# Substitutions at the interface between an antibody Fv and acylphosphatase

The surface of acylphosphatase covered by this antibody Fv consisted of several β-strands and their adjoining loops. It presented a mixture of acidic, basic, polar and hydrophobic side chains. All structures and binding outcomes described here were predicted computationally, and none was measured in an experiment.

Target sequence: MAAARRIGGGIAKELISVDFEVFGRVQGVFFRKYTKKKATELNLVGWVKNTDMNTVVGQVQGEKSNISTMKQWLKHTGSKRSHIDRCEFKNENKITSLTFASFDIVK

Starting Fv: VH: EVQLVESGGGLVQPGRSLRLSCAASGFTLSDYGMHWVRQVPGKGLEWVSGISELFGTTGYVKSVKGRFTISRDNAKNSLYLQMNSLRAEDTALYYCVKSDWEVGSNPNFVSWGQGTLVTVSS VL: DIQMTQSPSTLSASVGDRVTITCRASQSIGNSLAWYQQKPGKAPKFLIYKASNLARGTPSRFSGSGDGTEFSLTISSLQPDDFATYYCLENEYVPKTFGQGTKVEIK

Binder residues are marked HC (heavy chain) or LC (light chain) and numbered sequentially along each chain, not by an antibody scheme.

In the starting model, target D52 formed hydrogen bonds with HC H35, HC S99 and, through its backbone, LC K96. Target M53 lay against HC W47, HC S52 and LC V94, while target N54 was hydrogen-bonded to CDR-L3. CDR-H2 reached across the strands, where HC E53 formed a salt bridge with target K49. Each design was made from, and compared with, the best one up to that point, called the working design.

## 1. HC I51S, S52E and L54R

With HC I51S, S52E and L54R in CDR-H2, the Fv came out behind the starting design in the prediction. HC I51 had grazed target M53, HC S52 had rested against it, and HC L54 had lain on target W47. The variant could not be placed reliably on the target, so its contacts were unknown. Charged side chains may have suited these hydrophobic neighbours poorly, but no substitution was tested alone. The starting design was retained.

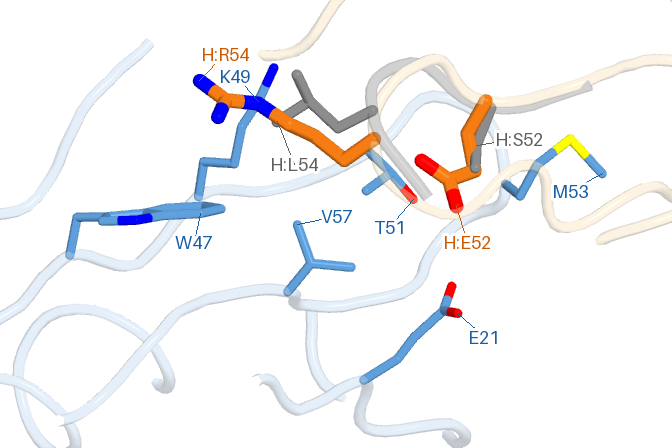
HC S52E and L54R near target E21, W47, K49 and M53, with old side chains in gray, new ones in orange and target residues in blue. Throughout, dashed lines are the polar contacts of just the one model drawn; the text goes by what most predictions agree on, which may be fewer bonds.

## 2. HC V103D

The CDR-H3 substitution HC V103D was expected to give a stronger binder and was carried forward. The valine had made no persistent contact, whereas the aspartate lightly touched target K107. Elsewhere, HC F55 gained contact with target W47. An acid near a lysine may have added electrostatic attraction, although so marginal a contact explained the gain only in part.

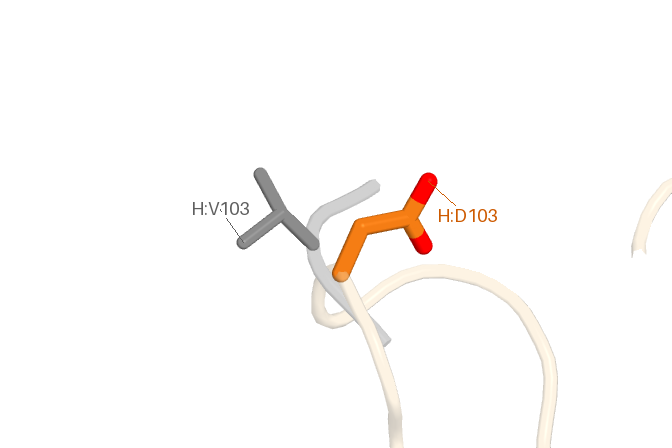
HC V103D, with no target residue near enough to be drawn.

## 3. HC W101I and LC K96R

Pairing HC W101I with LC K96R put the design far behind in the prediction, and it was set aside. The tryptophan had covered target N50 and T51, while the isoleucine met target K107 instead. LC R96 reproduced the lysine's interactions with target D52 and N54. HC T57 gained contact with target M53, but the LC N91 backbone lost its hydrogen bond to target N54. Removal of the broad indole surface seemed the likelier cause, though it was not isolated.

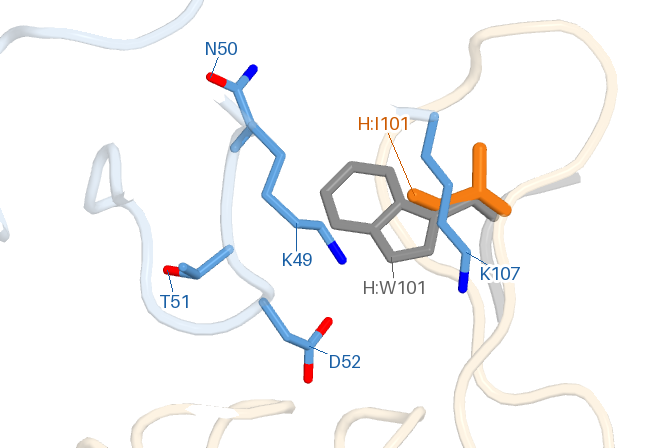
HC W101I with target K49, N50, T51, D52 and K107.

## 4. HC P107E and LC N91L

A much weaker binder was expected from HC P107E with LC N91L, so the working design stood. The proline had rested against target D52. The glutamate formed a salt bridge with target K49 and a hydrogen bond to the D52 backbone, but also brought its negative charge close to that aspartate. HC W101 moved from target N50 and T51 to K107, while LC L91 preserved the backbone hydrogen bond to target N54. Repulsion and the displaced tryptophan may have outweighed the new interactions.

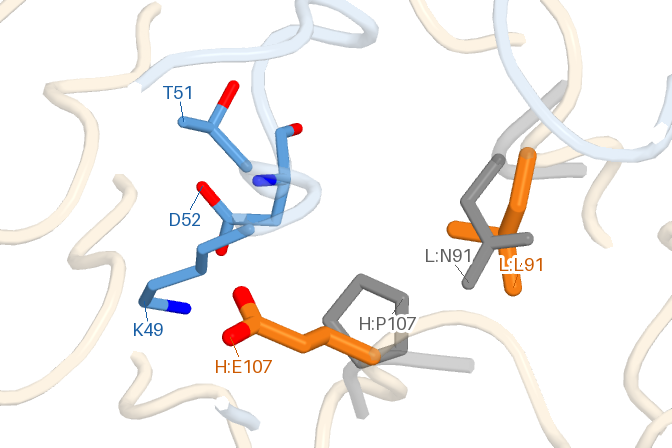
HC P107E and LC N91L with target K49, T51 and D52.

## 5. HC G33Y, H35N and P107H

The combination of HC G33Y, H35N and P107H came out far behind in the prediction and was discarded. All three original residues had bordered target D52: the glycine loosely, the proline more closely and the histidine through a hydrogen bond. No dependable binding orientation emerged for the variant. Adding two rings while changing a hydrogen-bonding partner plausibly disrupted the space that accommodated the aspartate.

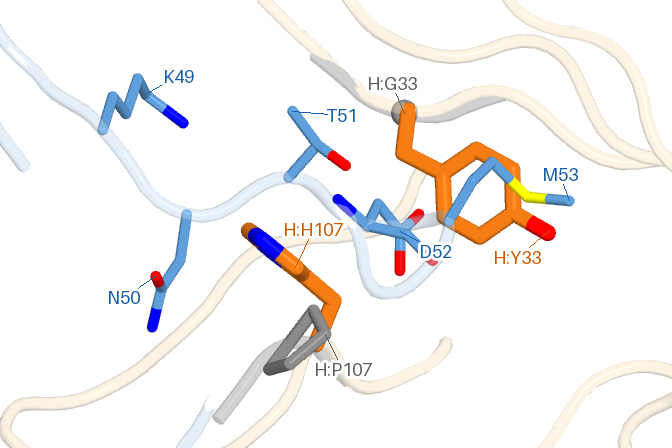
HC P107H and G33Y, superimposed on the working design's pose, with target K49, N50, T51, D52 and M53.

## 6. HC G33A

On its own, HC G33A in CDR-H1 was expected to make a much weaker binder, and the glycine was kept. Where glycine had only brushed target D52, the alanine pressed against it, and HC L54 lost contact with target W47. So large a penalty for one methyl group suggested either that there was little room beside the aspartate or that the loop depended on glycine's backbone freedom.

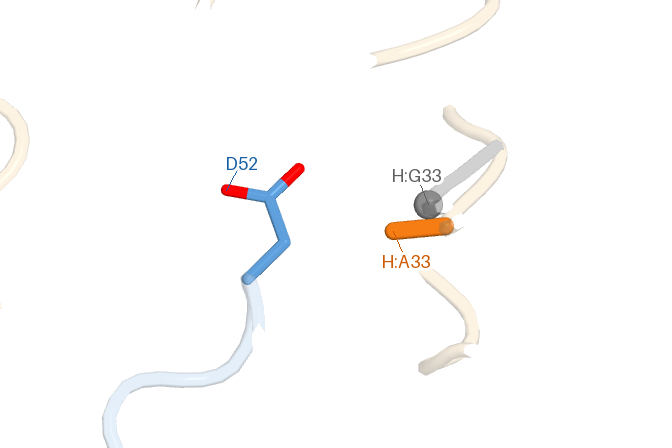
HC G33A beside target D52.

## 7. LC E92Q

LC E92Q in CDR-L3 came out about level with the working design in the prediction and was not adopted. The glutamate's backbone had been hydrogen-bonded to target N54, whereas the glutamine made only glancing contacts with target R25, Q27 and N54. HC L54 gained contact with target K49. Neither the charge nor the hydrogen bond appeared essential in this setting.

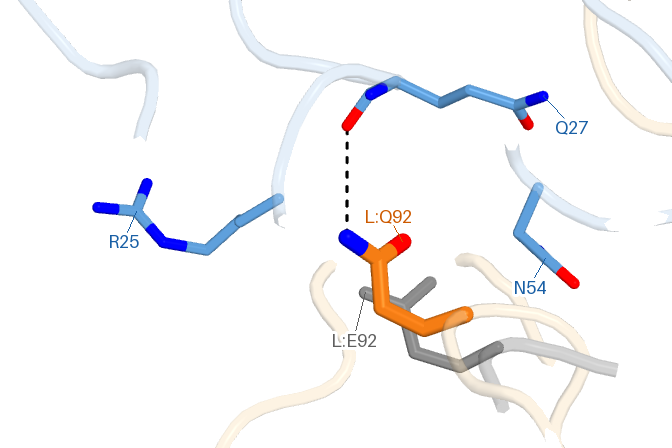
LC E92Q with target R25, Q27 and N54.

## 8. HC L54I, W101R and P107Y

Together, HC L54I, W101R and P107Y left predicted binding about the same, and the working design was unchanged. HC I54 lay against target K49 rather than W47. HC R101 gave up the tryptophan's contacts with target N50 and T51 and placed a positive charge near K49. HC Y107 kept the proline's contact with target D52, extended it to T51 and formed a hydrogen bond with K49. The tyrosine may have compensated for the missing tryptophan, but their effects could not be separated.

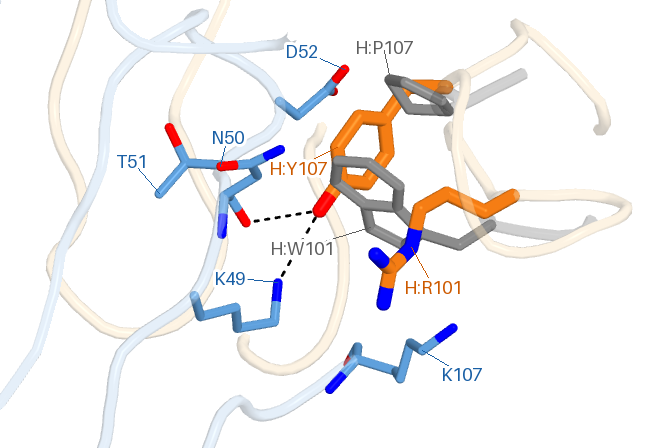
HC W101R and P107Y with target K49, N50, T51, D52 and K107.

## 9. LC G30R and Y93N

The design carrying LC G30R and Y93N came out ahead in the prediction and became the working design. The CDR-L1 glycine had had no lasting contact, but the arginine reached the backbone of target Q27 and G28 and formed hydrogen bonds there, despite the like charge of target R25 nearby. LC position 93 only skimmed target N54 before and after. The new link to the loop was the more plausible source of the gain, although neither substitution was tried separately.

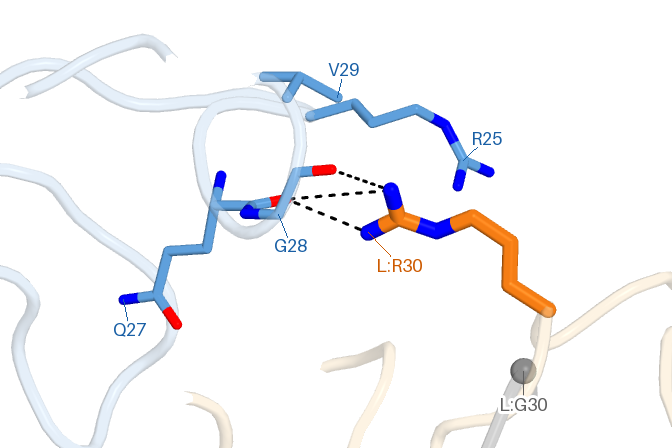
LC G30R with target R25, Q27, G28 and V29.

## 10. HC T57S and S99K

HC T57S with S99K fell far behind in the prediction, and neither was kept. HC S57 retained the hydrogen bond to target E21 but lost the threonine's close packing against it. In CDR-H3, HC K99 lay against target D52 without the hydrogen bond that serine had supplied, and no salt bridge appeared. The lysine may have been too long to direct its charge at so near an aspartate, although the lost threonine methyl could also have contributed.

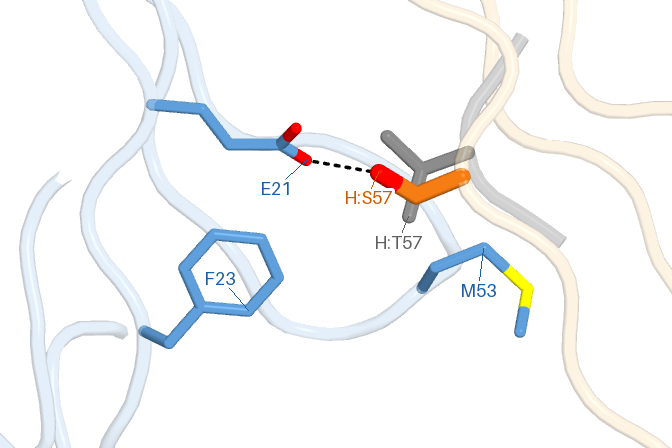
HC T57S with target E21, F23 and M53.

## 11. HC F55L

The HC F55L variant was expected to be a weaker binder, so phenylalanine remained. Its ring had spanned target D19, W47 and V57 on the strands, whereas leucine reached only V57. The backbone hydrogen bond from LC E92 to target N54 also disappeared. Hydrophobicity alone seemed insufficient here, probably because a flat ring covered more of the sheet.

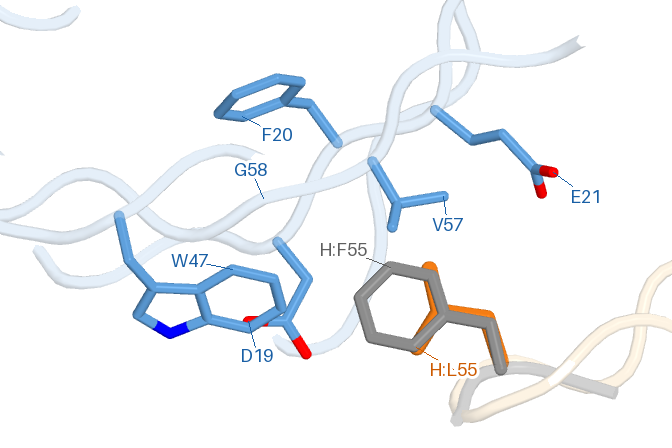
HC F55L with target strand residues including D19, E21, W47 and V57.

## 12. HC D100T, LC V94F and LC K96L

Introducing HC D100T, LC V94F and LC K96L left the design far behind in the prediction, and it was dropped. HC D100 had made no stable contact, LC V94 had lain against target M53 and N54, and LC K96 had formed hydrogen bonds with target N54 and the D52 backbone. The variant's placement was too uncertain to assign contacts. A leucine side chain cannot donate those bonds, and phenylalanine may have crowded the loop, but the cause remained unresolved.

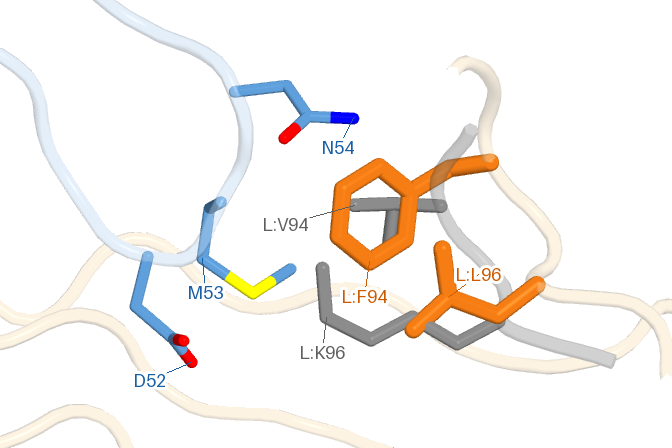
LC V94F and K96L with target D52, M53 and N54.

## 13. HC S99Y and W101I

HC S99Y combined with W101I was expected to yield a much weaker binder and was not retained. The tyrosine met target D52 without serine's hydrogen bond. The isoleucine replaced the tryptophan's coverage of target N50 and T51 with faint contacts to N50 and K107. HC E53 also lost its hold on target T51 and the D52 backbone, and HC P107 parted from D52. This wider loosening was consistent with crowding at HC position 99, possibly compounded by the missing indole.

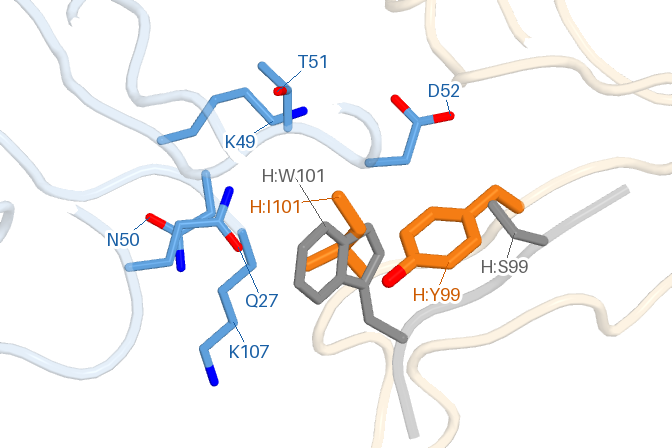
HC W101I and S99Y with target Q27, K49, N50, T51, D52 and K107.

## 14. LC I29V, N91L and K96R

With LC I29V, N91L and K96R, the Fv came out ahead in the prediction, and all three entered the working design. LC position 29 had no regular target contact before or after. LC L91 kept its backbone hydrogen bond to target N54, and LC R96 kept the bonds to N54 and the D52 backbone. LC V94 lost contact with target N54. These contacts did not explain the improvement. The result did suggest that the HC substitutions had driven the losses in designs 3 and 4, although the surrounding sequences differed.

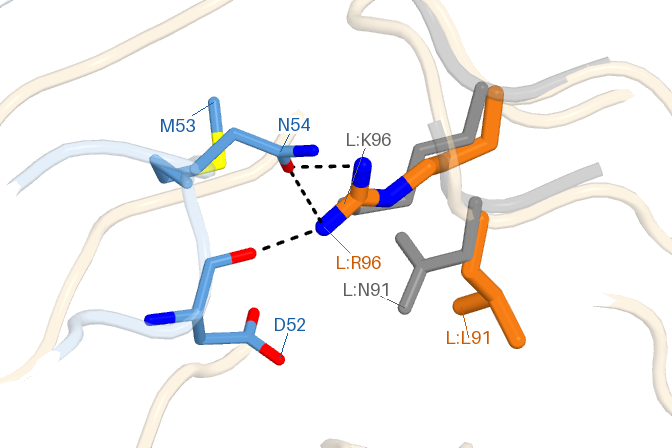
LC K96R and N91L with target D52, M53 and N54.

## 15. HC G33A and W101I

The pairing of HC G33A and W101I came out behind in the prediction and was not taken up. The alanine again pressed on target D52, which glycine had scarcely reached. The isoleucine lost the tryptophan's contacts with target N50 and T51 and only grazed D52. Because HC G33A had been unfavorable alone, the loss could not be assigned specifically to HC W101I.

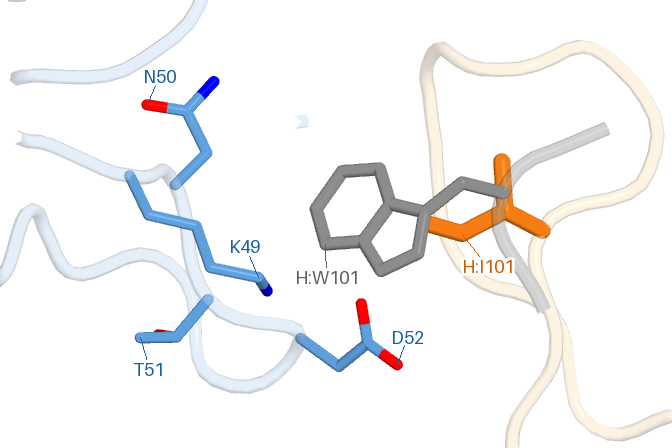
HC W101I with target K49, N50, T51 and D52.

## The resulting Fv and the preferences of the target

Design 14 was the best overall. It was expected to be a much stronger binder than the starting Fv, and its interface was predicted with confidence. It carried HC V103D and LC I29V, G30R, N91L, Y93N and K96R.

Final Fv: VH: EVQLVESGGGLVQPGRSLRLSCAASGFTLSDYGMHWVRQVPGKGLEWVSGISELFGTTGYVKSVKGRFTISRDNAKNSLYLQMNSLRAEDTALYYCVKSDWEDGSNPNFVSWGQGTLVTVSS VL: DIQMTQSPSTLSASVGDRVTITCRASQSVRNSLAWYQQKPGKAPKFLIYKASNLARGTPSRFSGSGDGTEFSLTISSLQPDDFATYYCLELENVPRTFGQGTKVEIK

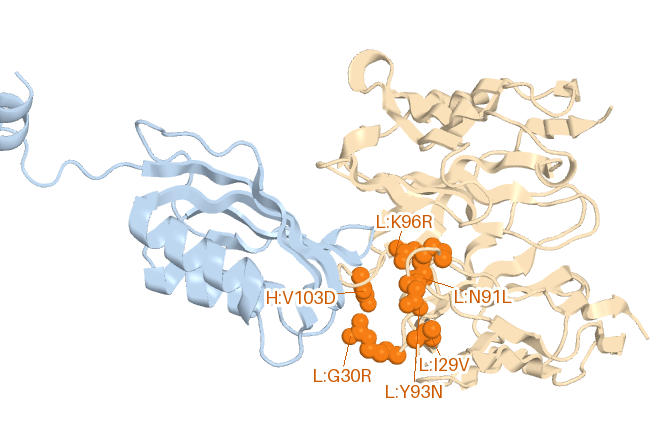
The whole final complex, with the target in pale blue, the binder in pale orange and side chains that differ from the start as orange spheres.

The predictions favored a close, polar fit around the target loop residues D52 and M53 and the adjacent N54. Target D52 was best accommodated by glycine at HC 33, with hydrogen bonds from histidine at HC 35 and a small serine at HC 99. A long, basic donor at LC 96, either lysine or arginine, linked the D52 backbone to N54. HC W47, HC S52 and LC V94 enclosed target M53. LC 91 bonded through its backbone and accepted a different side chain.

On the strands, the favored arrangement had an aromatic ring at HC 55, an aliphatic residue at HC 54, a glutamate at HC 53 paired with target K49, and a threonine at HC 57 bonded to target E21. Tryptophan at HC 101 covered target N50 and T51, although arginine was tolerated there alongside HC Y107 and I54. At the periphery, gains accompanied an acid at HC 103 near target K107 and an arginine at LC 30 reaching the backbone of target Q27 and G28.

The predictions argued most directly against enlarging HC G33 or reducing HC F55 to leucine. On the less certain evidence of combined substitutions, they also disfavored bulky residues at HC 99, isoleucine at HC 101, an acid at HC 107 beside target D52, charges at HC 52 and 54, and a nonpolar side chain at LC 96.